Student: The target is a Fibrobacter succinogenes major paralogous domain-containing protein from a Flavobacteriales bacterium: MRKTLLGFIAIGLFVFVGCKKDNESSNQLTSNDKPIDADGNVYKSVIIGEQEWMAENLRTTKYSDGTVIPNVESNTQWENLHTGAWSQYENDSQYDSIYGKLYNFYAVNKGNLCPTGWHVPSDEEWIELTDFLATNGHSGSEALALKSTSGWIDDGNGTDDYGWNGLPGGYRDIEGPFSDVGESGNWWSSSQEDGFNAWYRGLYNYDDKVDIYGCVKQYGFSVRCVRD

The starting binder is a nanobody: QVQLQESGGGLVQAGGSLRLSCAASGRTDIIKIMAWFRQTPGKEREFVAAINWKSGMTLYADSVKGRLTISRGNAKNTVSLQMNVLKPDDTAVYYCAASTTGSTRYYDYWGQGTQVTVSS

With each chain numbered sequentially, how does it sit?

Tutor: Its CDR1 and CDR2 loops cover a tyrosine-rich surface, including target Tyr200 and Tyr213. CDR3 pairs backbones with target Gly214 and reaches the target's acidic Glu193 and Asp194. All structures and outcomes here are computed, with no experimental test.

Student: What does the first trial, N52F, do?

Tutor: It is predicted to be harmful. In CDR2, Asn52 hydrogen-bonds to target Tyr200. Phenylalanine lies against target Tyr200, Tyr213 and Cys215 but cannot make that bond, and binder Thr104 loses its bonds to target Glu193.

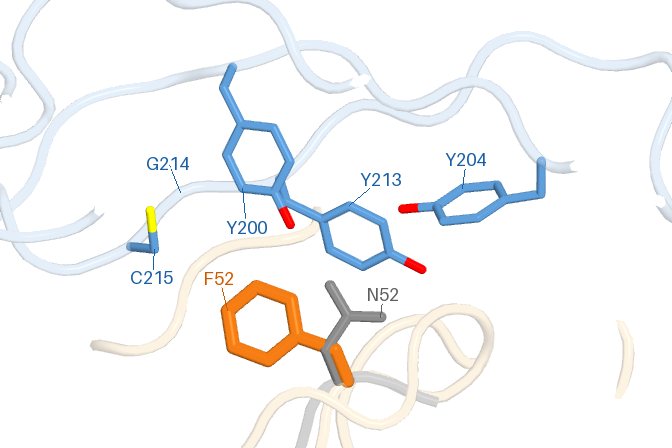
N52F beside target Tyr200, Tyr213 and Cys215, with the old side chain gray, the new one orange and target residues blue. These views use one predicted model apiece and draw its polar contacts as dashes; the text goes by what most predictions agree on, which may be fewer bonds.

Student: And N52Q?

Tutor: Predicted binding is stronger. Glutamine keeps the hydrogen bond and also rests against target Tyr200, perhaps thanks to its extra length. It joins the parent sequence, the best design so far, against which each new trial is judged.

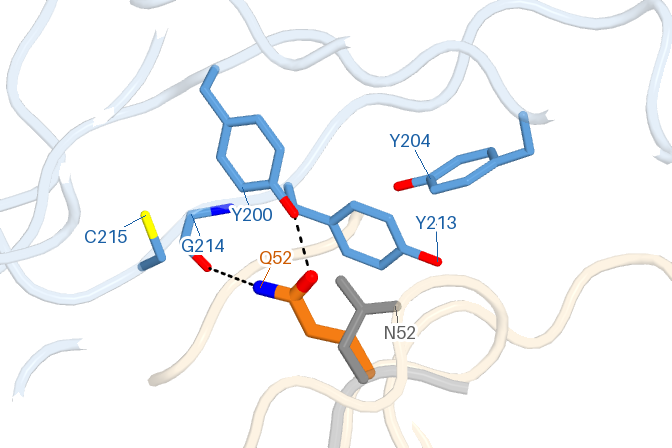
N52Q with target Tyr200 and Tyr213.

Student: What about S55P, also in CDR2?

Tutor: A predicted gain, and it is kept. Serine touches target Tyr204, while proline also reaches Tyr213. Its nonpolar ring plausibly suits these aromatic neighbors and may stiffen the loop.

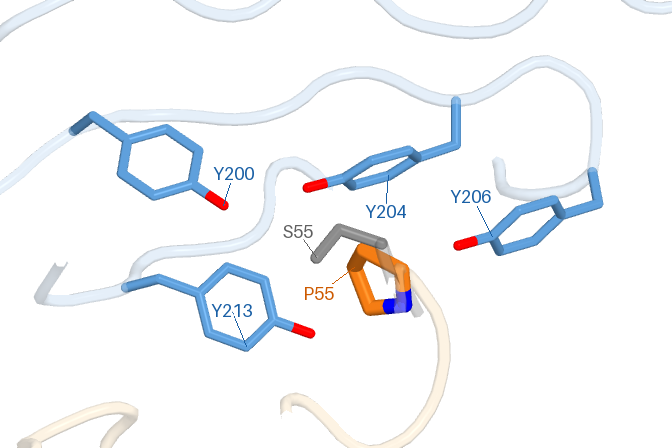
S55P with target Tyr204 and Tyr213.

Student: How does P55R compare?

Tutor: It is expected to hurt. Arginine forms a salt bridge with target Asp180 but leaves Tyr213, and the charge pair apparently cannot replace proline's fit.

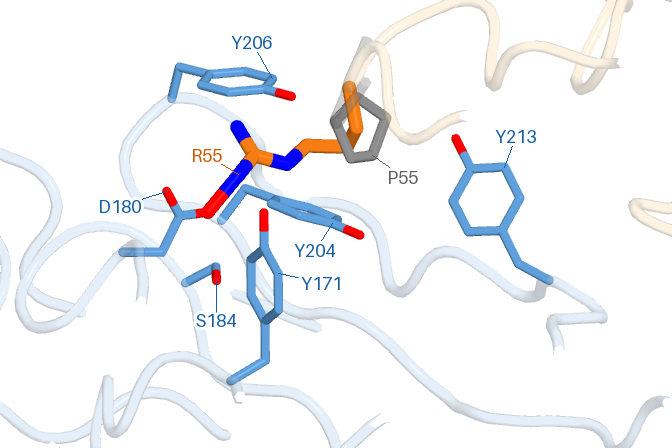
P55R with target Asp180, Tyr204 and Tyr213.

Student: What happens with P55S+G102S+T104S?

Tutor: A large predicted loss. The binder can no longer be placed reliably, so its new contacts are unknown. Besides removing the proline, the trial alters CDR3 residues that bond to target Gly214 and Glu193, and no single mutation can be blamed.

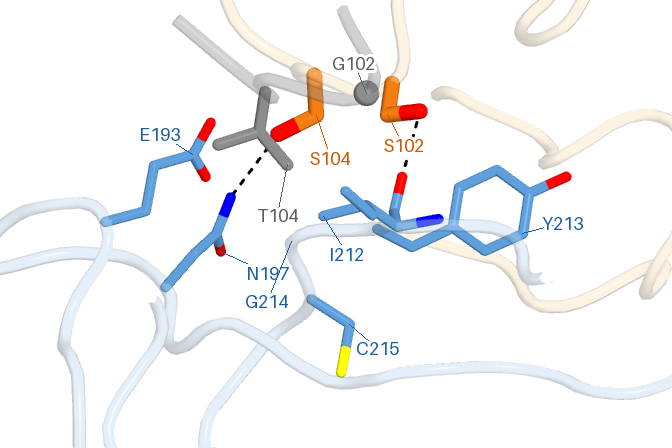
G102S and T104S with target Glu193 and Gly214.

Student: And M57I in CDR2?

Tutor: It is predicted to be harmless, without being helpful. Isoleucine retains methionine's contacts with target Tyr171 and Tyr219 and gives up Tyr200 and Phe221, seemingly at little cost. Met57 stays.

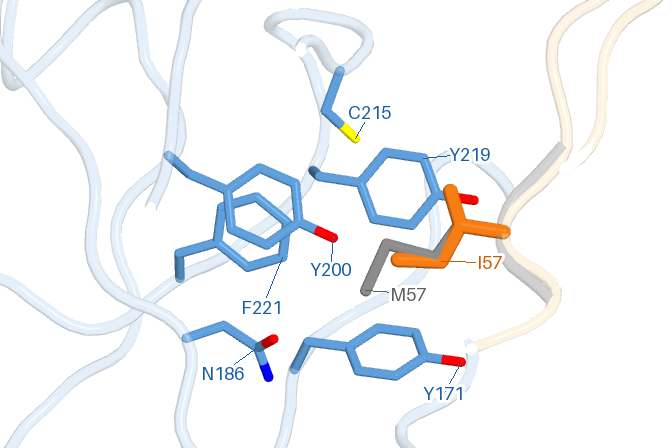
M57I with target Tyr171, Tyr200, Tyr219 and Phe221.

Student: What about I33V+P55F+L59N?

Tutor: Predicted binding is much weaker. In CDR1, Val33 still touches target Tyr213, but binder Phe55 trades that tyrosine for the target's polar Asp180 and Ser184. Binder Asn59 adds a hydrogen bond to the backbone of target Val216. Poorer nonpolar matching may be responsible, though the mutations are not separated.

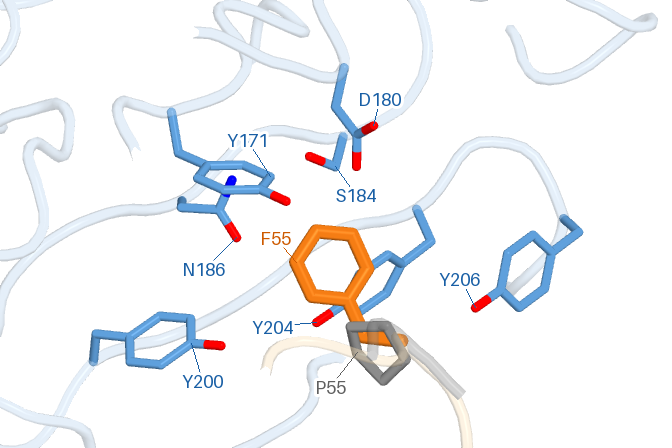
P55F with target Asp180, Ser184 and Tyr204.

Student: How does Q52N+P55S+R105S fare?

Tutor: It is computed to be unfavorable. In CDR3, Ser105 hydrogen-bonds to target Glu193 and Asp194 but lacks arginine's salt bridge to Asp194. Both earlier gains are also undone, including proline's contact with target Tyr213, so the share due to Ser105 is unclear.

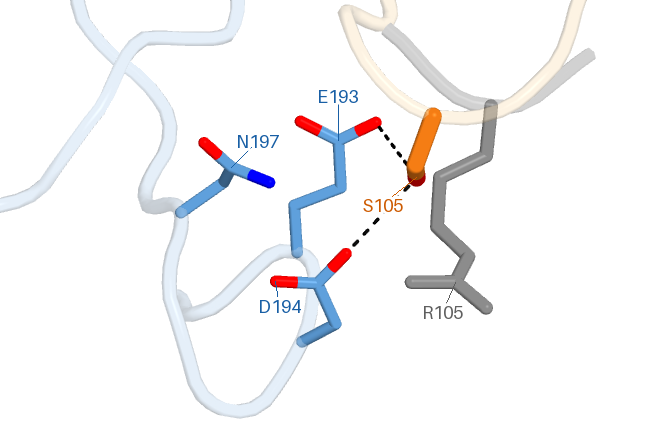
R105S with target Glu193 and Asp194.

Student: And R105I alone?

Tutor: Predicted binding is about unchanged. Isoleucine still lies against target Glu193 and Asp194, which suggests the salt bridge is dispensable. The parent sequence keeps arginine.

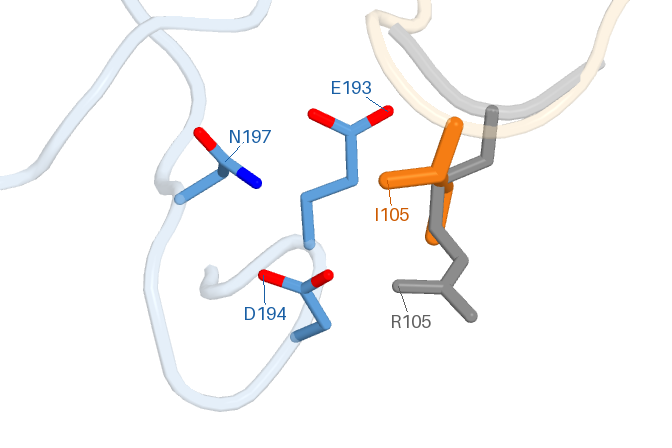
R105I with target Glu193 and Asp194.

Student: What does Q52N do by itself?

Tutor: It is predicted to be very harmful. Both amides bond to target Tyr200 and touch Tyr213, so their contacts explain neither the size of the loss nor why the combination containing Q52N suffers less.

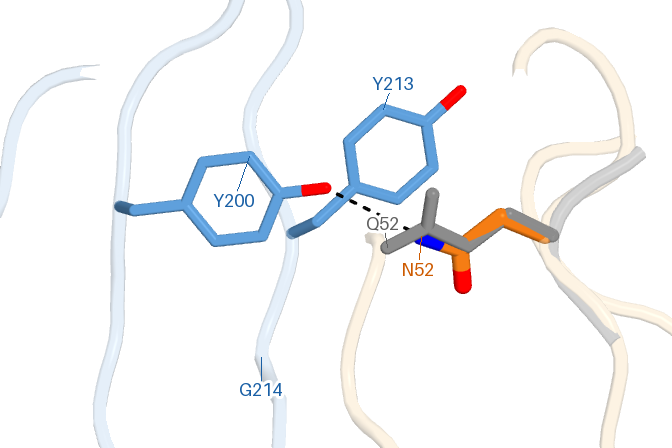
Q52N with target Tyr200 and Tyr213.

Student: What about R105K?

Tutor: It is computed to be neutral and is not carried forward. Lysine preserves the positive charge and the salt bridge to target Asp194, though the backbone hydrogen bond to Glu193 goes.

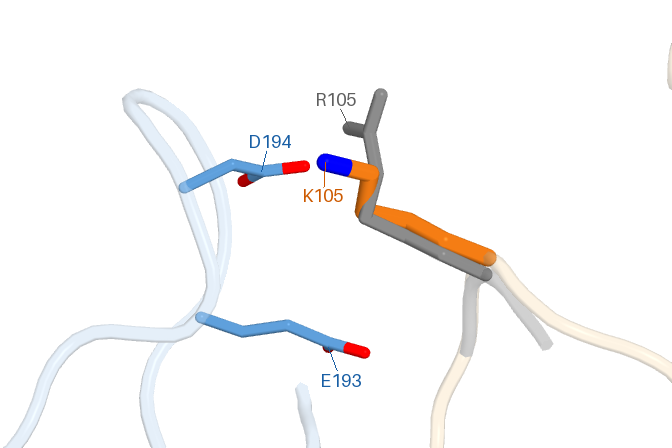
R105K with target Glu193 and Asp194.

Student: And L59F+T101D+T104L?

Tutor: This is predicted to be helpful, and all three enter the parent sequence. Where Leu59 meets only target Val216, Phe59 also reaches Cys215 and Tyr219. Binder Leu104 loses threonine's side-chain bond to target Glu193, keeps the backbone one, and settles against Asn197, Gly214 and Cys215. Binder position 101 only grazes the target either way. Broader nonpolar contact is a likely reason, but the credit belongs to the set.

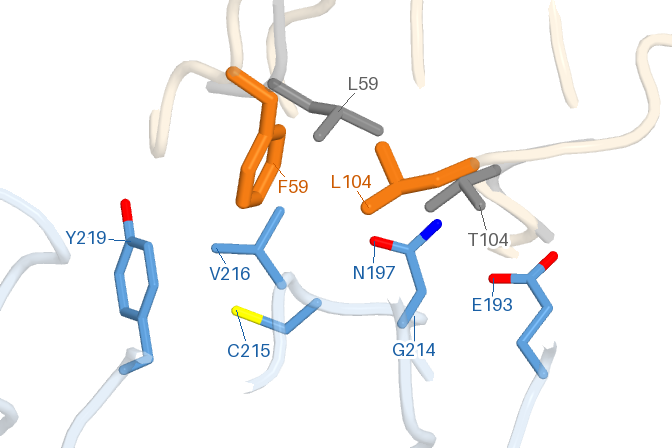
L59F and T104L with target Asn197, Cys215, Val216 and Tyr219.

Student: How does Q52F do in this background?

Tutor: It is expected to hurt badly. The ring touches target Tyr200, Tyr213 and Cys215 but forfeits the hydrogen bond to Tyr200. Given asparagine's results too, this position seems to need both an amide and glutamine's reach.

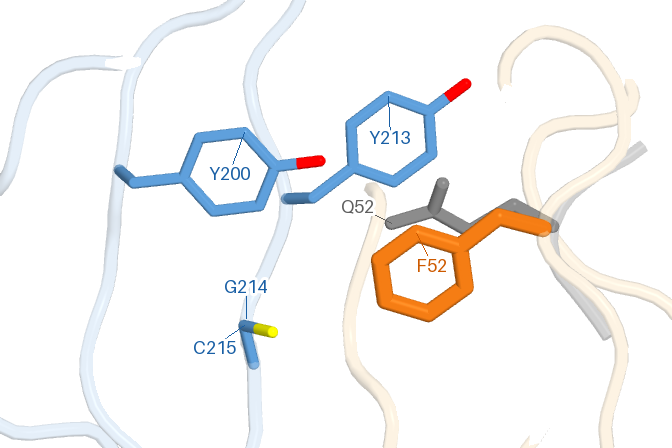
Q52F with target Tyr200, Tyr213 and Cys215.

Student: What about K54R in CDR2?

Tutor: No real change is predicted. Either long, positive side chain leans on target Tyr206, and Lys54 remains.

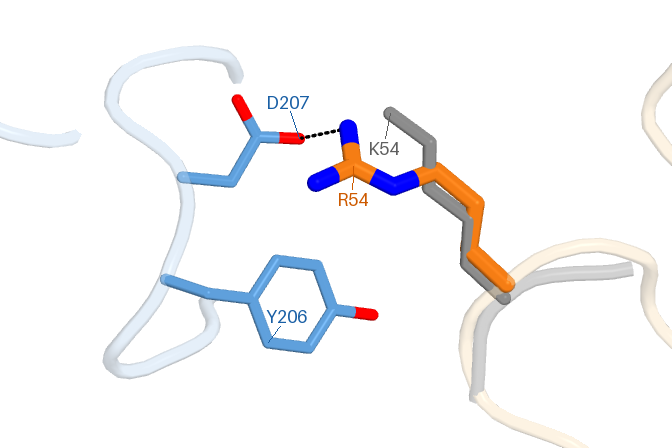
K54R with target Tyr206 and Asp207.

Student: And F59E?

Tutor: That is computed to be strongly unfavorable. Glutamate keeps contact with target Val216 but loses Cys215 and Tyr219, and its charge probably suits this largely nonpolar patch poorly.

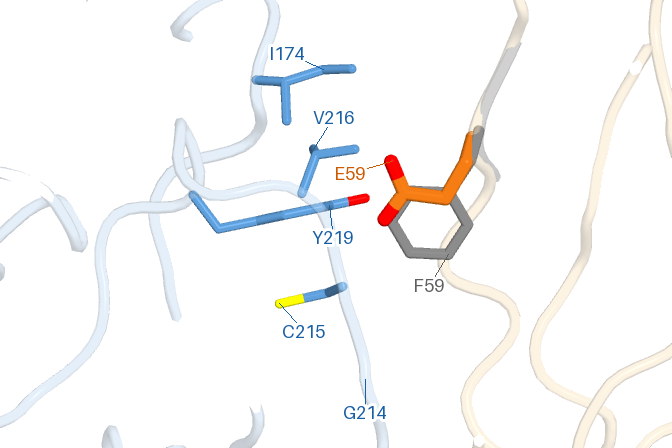
F59E with target Cys215, Val216 and Tyr219.

Student: What does S103I+L104K+R105H do?

Tutor: Predicted binding is far weaker, and no dependable binding arrangement emerges. In the parent sequence, all three CDR3 residues hydrogen-bond to target Glu193. Removing the Ser103 hydroxyl or putting a charge in place of Leu104 might matter, but the trial cannot tell these apart.

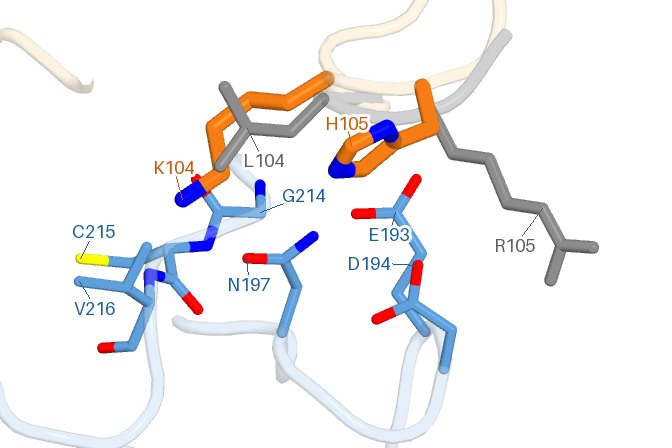
L104K and R105H laid onto the earlier design's pose, with target Glu193, Asp194 and Cys215.

Student: Which design is best overall?

Tutor: The one carrying N52Q+S55P+L59F+T101D+T104L. Its predicted binding is far stronger than at the start, and its interface is confidently modelled. Its sequence is: QVQLQESGGGLVQAGGSLRLSCAASGRTDIIKIMAWFRQTPGKEREFVAAIQWKPGMTFYADSVKGRLTISRGNAKNTVSLQMNVLKPDDTAVYYCAASTDGSLRYYDYWGQGTQVTVSS

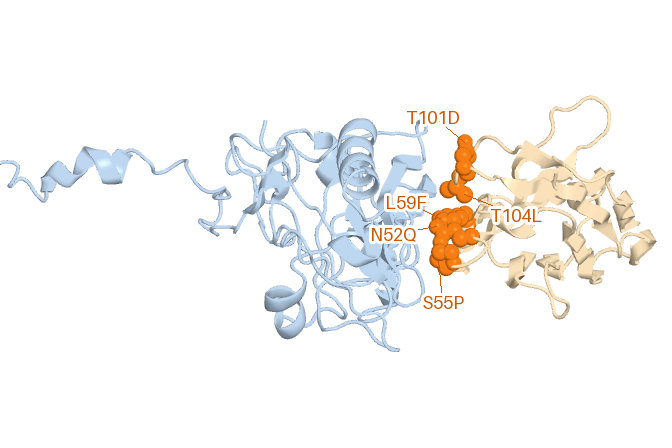
The final complex, with the target pale blue, the binder pale orange and side chains that differ from the start as orange spheres.

Student: So what does this target want from a binder?

Tutor: The predictions favor a CDR2 fitted to the target's tyrosines: glutamine at 52 to bond with Tyr200, and compact proline at 55 against Tyr204 and Tyr213. As part of a set, they favor nonpolar residues at binder positions 59 and 104, around target Cys215. The best design also retains Gly102, paired with the target backbone, and Ser103, bonded to target Glu193, though neither is varied alone.

Binder positions 54, 57 and 105 tolerate the single substitutions tried, and an added salt bridge is no guarantee of a gain. The predictions argue against asparagine or phenylalanine at 52, arginine at 55 and glutamate at 59, and suggest caution in changing several residues from 102 to 105 at once.